The target is 50S ribosomal protein L7/L12 from Calidithermus.

Target sequence: MDDPSEIAALRRRVDELERKLAFVMEALRLRYTDVPATLDGEVIELIKRSQLIEAIKLYREQTGLGLKEAKDAVDAIARRLKRGY

Starting antibody Fv, numbered sequentially along each chain: VH: EVQLQESGPSLVKPSQTLSLTCSVTGDTDTIYLWSWIRKFPGNKLEYMGYIDNAGGTEYHPSLKSRISITRDTSKNQYYLQLNSVTTEDTATYYCASLEDNVWGAGTTVTVSS VL: DIVLTQSPATLSVTPGDSVSLSCRASQSVRNFLHWYQQKSHESPRLLIKYASILESGIPSRFSGSGSGTDFTLSINSVETEDFGMYFCQQDLDMKFTFGGGTKLEIK

In silico complex, binder last:
């Protein structure tokens, strides 16, 4: 059960992180392009079946991220799935 | 920072099993795929395979029937076993994390009667 | 399976020449193509990652281009330390394929 004050704190932290990321990307002259498709149920189902390498492969194909970044993202999703929704 | 170091025999007889150890030191939390690569005398590189942090493995198709990669997380080591070796397995063997761009120094193994 | 074909197999040059090495993939690897150098008795050295990004510490005379199936490593004004083997490597499919290599040697 989500506490409204915890949701507000998390929103502030996300806002802070987004500002820091924007600053870093501007300083490095990087251009970020959003993934053409959202992370969808196919990646999630692979994670649930413990097929992490296939999940990373599919995630990289969809996002264009490097191996380390994709692995970190898949691990984060796996942790959320273990905690439940 | 991570360091990798191969160890094992430098000479193996045909039909025997080649067994190598990779010892890993430093921040091992950055390594996701625990790889073995070899370089043949003709300067060709072959990716042999990996073991991941969940114990899943992926092997080069030509080696699949005789290769085994395993891990001992308590020792920060992982291992290569290559069964039924022939002189064609003579090579310099590397352990590596390609995603972190970290390579061992390599160990040369000669397969000879 | 993805096959990487490098050409030429051997390239003989004089220091100061500019050269280009080719790598062709049997199917698209997008930009998941990397270039390594390997000198005698050394571990492979990453030069270029993701087709065109120069690895930290690598001299700027090295550059990479291409995407999909056709990739090029360029060396502007070859130096004596550049002689050795060059490999392309792809990891789109997580099966980490190396090309057959190009030997860069002194003429």
């Amino acid at each position: 059960m989500d506490d409204p004050s915890e949701i507000a704190a998390l929103r502030r932290r996300v806002d802070e992180l987004e500002r820091k990321l924007a600053f870093v990307m501007e300083a490095l002259r990087l251009r970020y392009t959003d993934v053409p498709a959202t992370l969808d149920g196919e990646v999630i189902e692979l994670i649930k079946r413990s097929q992490l390498i296939e999940a990373i492969k599919l995630y990289r194909e969809q996002t264009g991220l490097g191996l380390k970044e994709a692995k970190d993202a898949v691990d984060a999703i796996a942790r959320r799935l273990k905690r439940g929704y | 920072e991570v360091q990798l170091q191969e160890s094992g025999p430098s000479l193996v007889k045909p039909s025997q099993t080649l067994s190598l150890t990779c010892s890993v030191t430093g921040d091992t939390d950055t390594i996701y795929l625990w790889s073995w690569i070899r370089k043949f005398p003709g300067n060709k590189l072959e990716y042999m395979g990996y073991i991941d942090n969940a114990g899943g493995t992926e092997y080069h198709p030509s080696l699949k029937s005789r290769i085994s990669i395993t891990r001992d997380t308590s020792k920060n080591q992982y291992y290569l076993q290559l069964n039924s070796v022939t002189t064609e397995d003579t090579a310099t063997y590397y352990c590596a994390s390609l995603e972190d761009n970290v390579w061992g120094a390599g160990t040369t193994v000669t397969v000879s009667s | 399976d993805i096959v990487l074909t490098q050409s030429p197999a051997t390239l003989s040059v004089t220091p100061g020449d500019s050269v280009s090495l080719s790598c062709r993939a049997s199917q698209s690897v997008r930009n998941f193509l990397h270039w390594y150098q390997q000198k005698s008795h050394e571990s492979p050295r990453l030069l270029i990652k993701y087709a065109s990004i120069l690895e930290s510490g690598i001299p700027s005379r090295f550059s990479g281009s291409g995407s999909g199936t056709d990739f090029t490593l360029s060396i502007n004004s070859v130096e004596t330390e550049d002689f050795g083997m060059y490999f392309c490597q792809q990891d789109l499919d997580m099966k980490f394929t190396f090309g057959g290599g190009t030997k860069l040697e002194i003429k």

Every structure and binding outcome here comes from prediction rather than measurement.

The first round made VL F32V and VL F96L in a starting design that could not be placed reliably on the target, so neither phenylalanine had known partners. The variant ranked worse. It too lacked a dependable pose, leaving the decline unexplained.

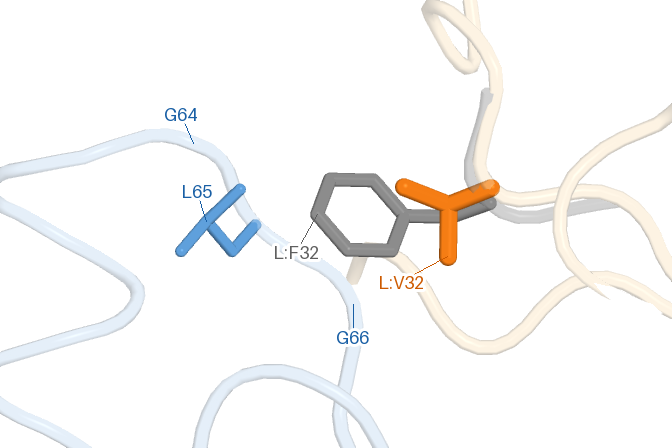
VL F32V beside target G64, L65 and G66, with the old side chain gray, the new one orange and target residues blue. These views use one predicted model apiece and draw its polar contacts as dashes; the description keeps to bonds found in a majority of the models.

Round two tried VH I31Y and VL L92N, again at positions without assignable contacts. The design ranked far better and became the incumbent. In the pose that emerged, VH Y31 lay against target L52, I56, K71 and D75, and its backbone hydrogen-bonded to the last two. VL N92 only grazed target R60. A broad ring covering nonpolar surface is a plausible cause, although the substitutions were not tested separately.

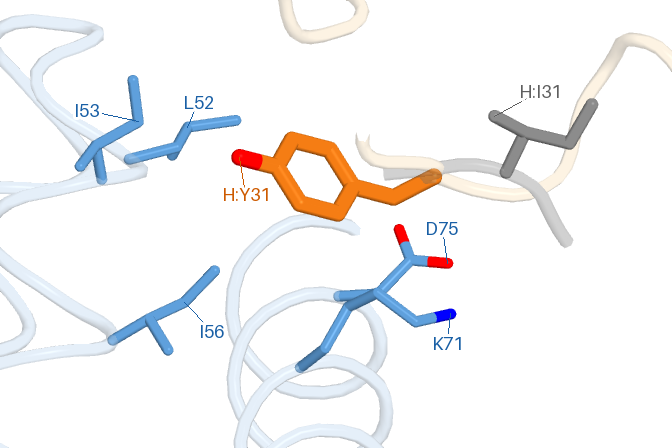
VH I31Y among target L52, I53, I56, K71 and D75.

In round three, VH Y31H replaced that tyrosine, and VH L33N replaced a leucine resting on target L67. The modelled interaction became much weaker. VH H31 kept only the backbone bond to target K71, and VH N33 met K71 instead of L67. A salt bridge from VH D100 to target K71 also disappeared. The smaller or more polar replacements probably covered the nonpolar surface poorly.

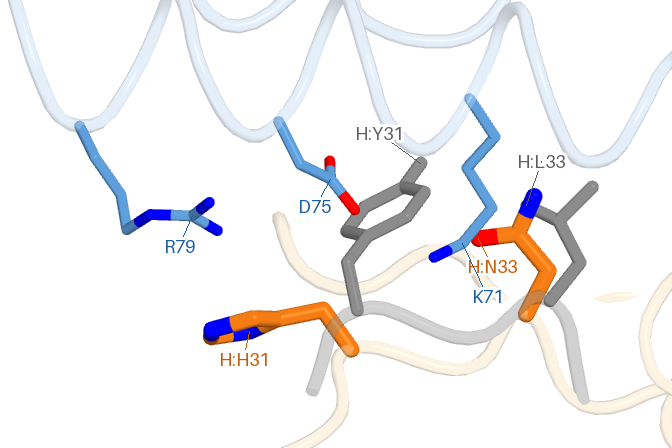
VH Y31H and VH L33N with target K71, D75 and R79.

Round four paired VH Y31E with VL F32Q, whose original ring lay over target L65 and G66. This variant was expected to be a weaker binder. VL Q32 hydrogen-bonded to target R60, but VH E31 lost the tyrosine's packing and brought a negative charge near target D75. Repulsion may have added to the cost of removing two rings.

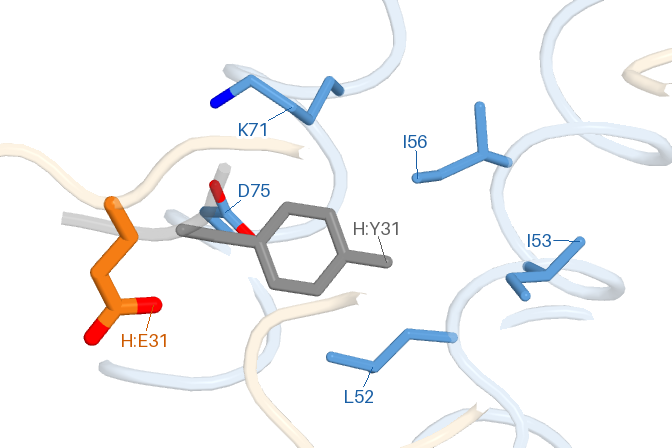
VH Y31E among target L52, I53, I56, K71 and D75.

Next came VH T30A and VH Y32V. The threonine had brushed target D75 and R79, and the tyrosine had brushed K71. The ranking was essentially unchanged, and the incumbent stayed. VH A30 had no persistent partner and VH V32 remained marginal, suggesting that neither original side chain contributed much.

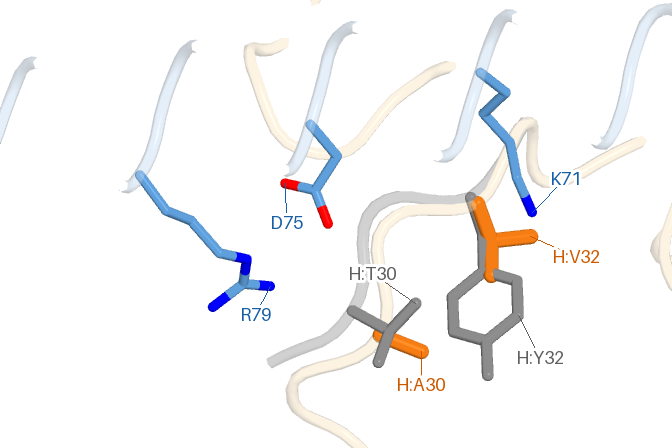
VH T30A and VH Y32V near target K71, D75 and R79.

Round six introduced VH L33I and VH E99D. Both original residues touched target L67, and the glutamate also lay along K68 and K71. The pair ranked far worse. VH I33 met target I53 instead, while VH D99 gained a salt bridge to target K71 but lost K68. VH Y31 also left target L52 and I56. Changes in branching and length apparently disturbed the fit more than the new bridge could repay.

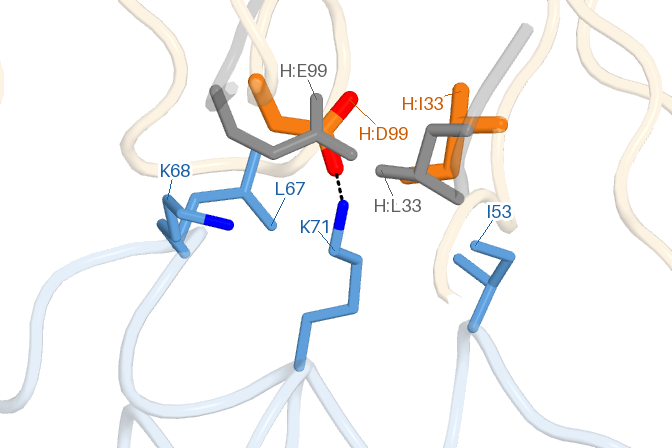
VH E99D and VH L33I with target I53, L67, K68 and K71.

In round seven, VH Y31N and VL F32V replaced the rings lying on target L52 and I56 and on target L65 and G66, respectively. A much weaker binder was predicted. VH N31 hydrogen-bonded to target D75 but missed the nonpolar pair, and VL V32 scarcely reached target R60. Polar bonding seemed a poor exchange for aromatic coverage.

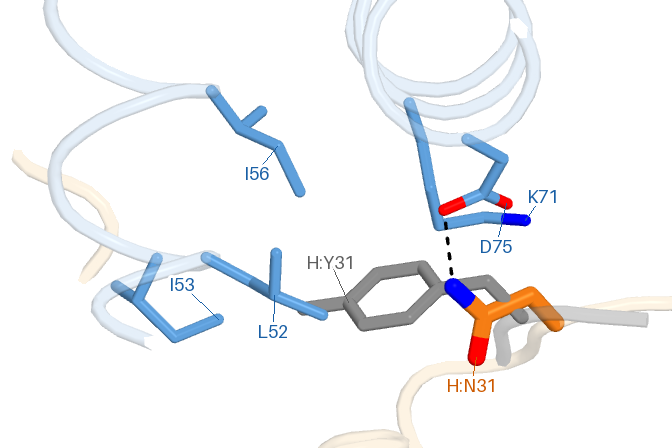
VH Y31N among target L52, I53, I56, K71 and D75.

Round eight combined VH T57M, at the fringe of target I53, with VL F96V, where the ring pressed on target L67. The design ranked far worse and could no longer be positioned reliably. Reduced coverage of L67 is a possible cause, but the methionine's share is unknown.

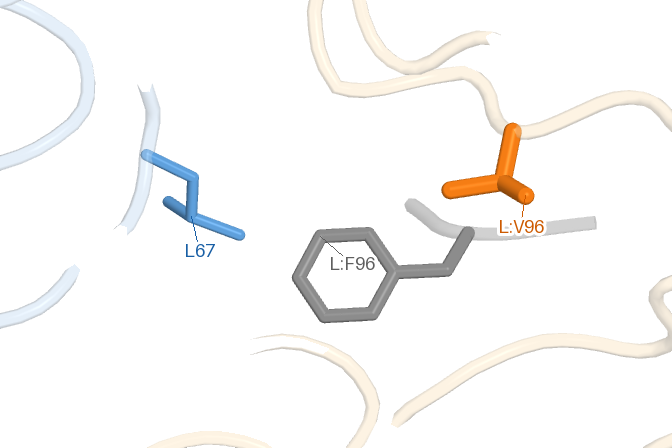
VL F96V beside target L67.

VH D52S and VH G56L followed, changing an aspartate that rested on target I53 and a glycine that skimmed it. The modelled interaction weakened sharply. VH S52 made no lasting contact, and VH L56 still only skimmed target I53. VH Y32 took over target L52 and I56 from VH Y31, suggesting that changes in CDR-H2 had unsettled neighbouring CDR-H1.

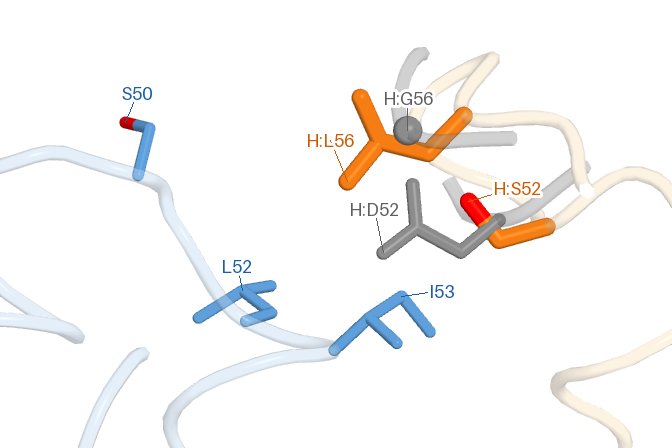
VH D52S and VH G56L near target S50, L52 and I53.

Round ten made VH D52I, beside target I53, and VH E99Y, against target L67, K68 and K71. It ranked far worse than the incumbent. Both new residues kept those partners, and VH I52 added target L52, but VH Y31 lost its hold on target L52 and I56. The added bulk may have displaced a more valuable contact.

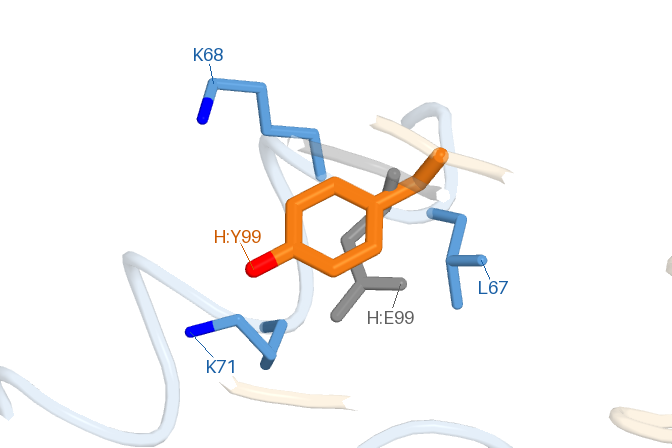
VH E99Y against target L67, K68 and K71.

Round eleven brought VL F32P and VL D91P. The phenylalanine had covered target L65 and G66, while the aspartate touched target L67 and held R60 through a salt bridge and a backbone hydrogen bond. The variant was expected to bind much more weakly, and no trustworthy pose emerged. Prolines removed both ring and charge, and may also have distorted the loops.

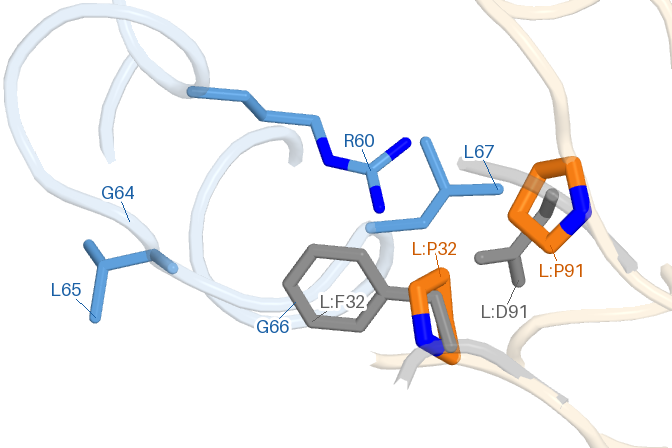
VL F32P and VL D91P overlaid on the earlier pose, with target R60, G64, L65, G66 and L67.

In round twelve, VL D91W replaced the same aspartate, and VL F96M replaced a ring touching target L67. The ranking fell steeply. Placement was too uncertain to assign contacts, but tryptophan cannot supply the charge that had paired with target R60, which may be part of the explanation.

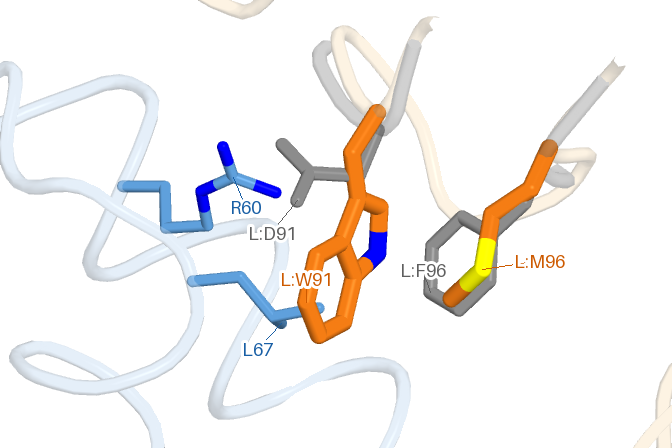
VL D91W and VL F96M overlaid on the earlier pose, with target R60 and L67.

Round thirteen joined VH E99I, against target L67, K68 and K71, to VL D93Q, at a position with no regular partner. The modelled interaction grew far weaker. VH I99 kept all three neighbours and VL Q93 grazed target K57, yet VH Y31 again left target L52 and I56. Glutamate's combination of reach and negative charge may suit this lysine-lined site better than any replacement tried.

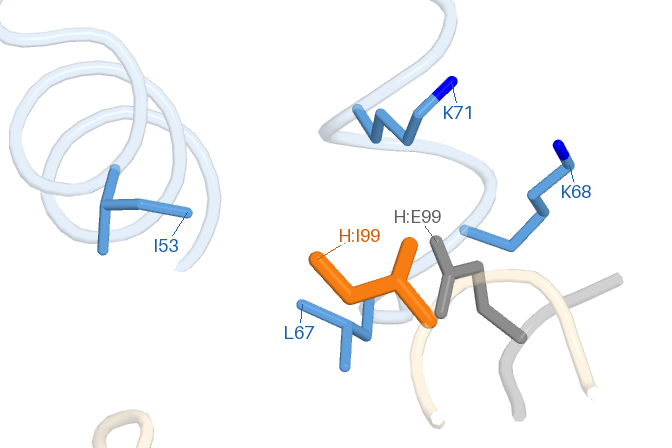
VH E99I with target I53, L67, K68 and K71.

VH T30Y and VH G56V then altered two peripheral residues, the first near target D75 and R79 and the second near target I53. This design ranked far worse, and its pose shifted. VH Y30 hydrogen-bonded to target R79 and, through its backbone, K71, while VH V56 had no stable contact. VH Y31 lost target L52 and I56, so the new bonds probably came at the expense of a better arrangement.

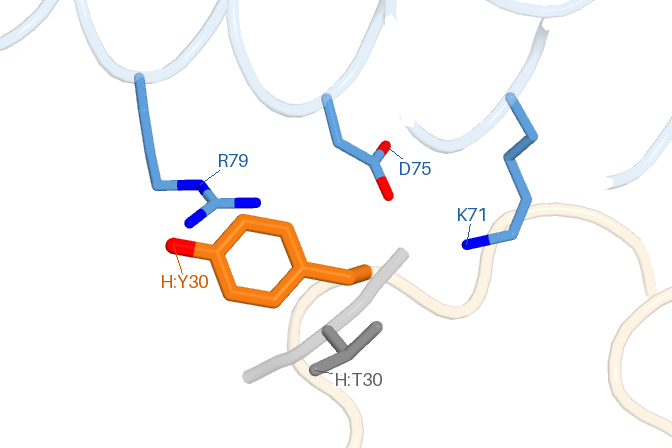
VH T30Y near target K71, D75 and R79.

Round fifteen tested VH D52A, against target I53, and VH E58D, which had no consistent target contact. The prediction was for a much weaker binder. VH A52 still touched target I53 and VH D58 remained unengaged, so local contacts did not explain the result. Farther away, VH Y31 once more lost its nonpolar partners.

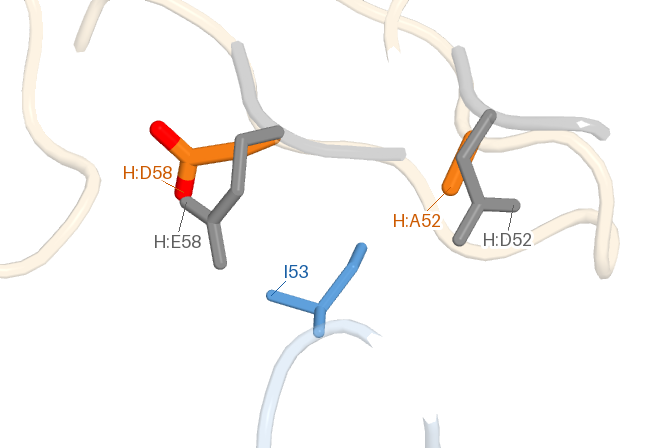
VH D52A and VH E58D with target I53.

Round sixteen made VH Y32N and VH D100E. The tyrosine had lightly touched target K71, and the aspartate formed salt bridges with target K68 and K71. The modelled interaction got stronger, and this design became the incumbent. VH N32 stayed peripheral, whereas VH E100 kept both bridges and also nestled against both lysines. VH D29 gained a salt bridge to target R79, though VH Y31 lost its backbone bond to target D75. Glutamate's extra methylene plausibly improved the fit despite the nearby negative charge of target D72, but neither substitution was isolated.

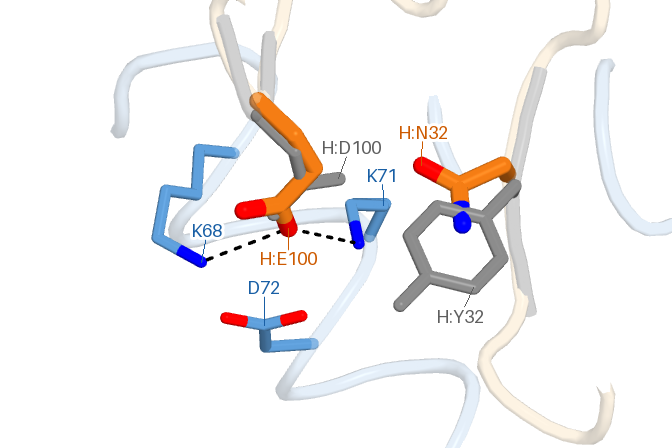
VH D100E and VH Y32N with target K68, K71 and D72.

Round seventeen introduced VH G56R, at the edge of target I53, and VL F32N, whose ring now covered target R60, L65 and G66. The variant ranked worse. VH R56 lay on target I53 and formed a salt bridge with E54, while VL N32 hydrogen-bonded to target R60. These gains apparently did not offset the lost aromatic packing and the broken bridge between VH D29 and target R79.

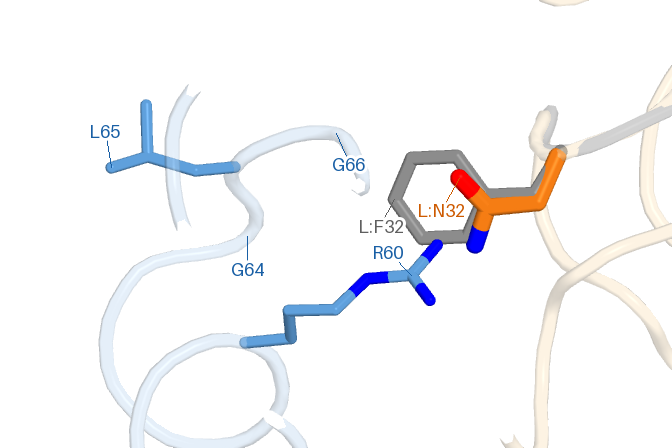
VL F32N beside target R60, G64, L65 and G66.

The best design overall came from round sixteen. Carrying VH I31Y, VH Y32N, VH D100E and VL L92N, it ranked far better than the start and had a confidently predicted interface.

Final sequence: VH: EVQLQESGPSLVKPSQTLSLTCSVTGDTDTYNLWSWIRKFPGNKLEYMGYIDNAGGTEYHPSLKSRISITRDTSKNQYYLQLNSVTTEDTATYYCASLEENVWGAGTTVTVSS VL: DIVLTQSPATLSVTPGDSVSLSCRASQSVRNFLHWYQQKSHESPRLLIKYASILESGIPSRFSGSGSGTDFTLSINSVETEDFGMYFCQQDNDMKFTFGGGTKLEIK

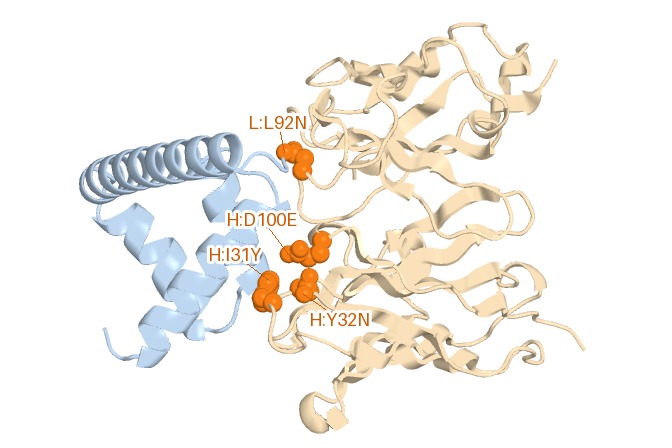
The whole final complex, with the target pale blue, the binder pale orange and side chains that differ from the start as orange spheres.

Taken together, and allowing that substitutions always came in pairs, the predictions favored nonpolar coverage bordered by well-placed acids. The preferred coverage came from tyrosine at VH 31 on target L52 and I56, phenylalanine at VL 32 over target R60, L65 and G66, and VH L33, VL M94 and VL F96 around target L67. Among the acids, the models favored glutamates at VH 99 and 100 along target K68 and K71, aspartate at VL 91 for target R60, and aspartate at VH 52 beside target I53, with VH D29 reaching target R79.

Designs fared worse in the predictions when they traded the contacting rings for smaller or polar residues, put prolines in the VL loops, or added bulk at VH 56. New hydrogen bonds and salt bridges never rescued a variant in which VH 31 had lost its packing on target L52 and I56.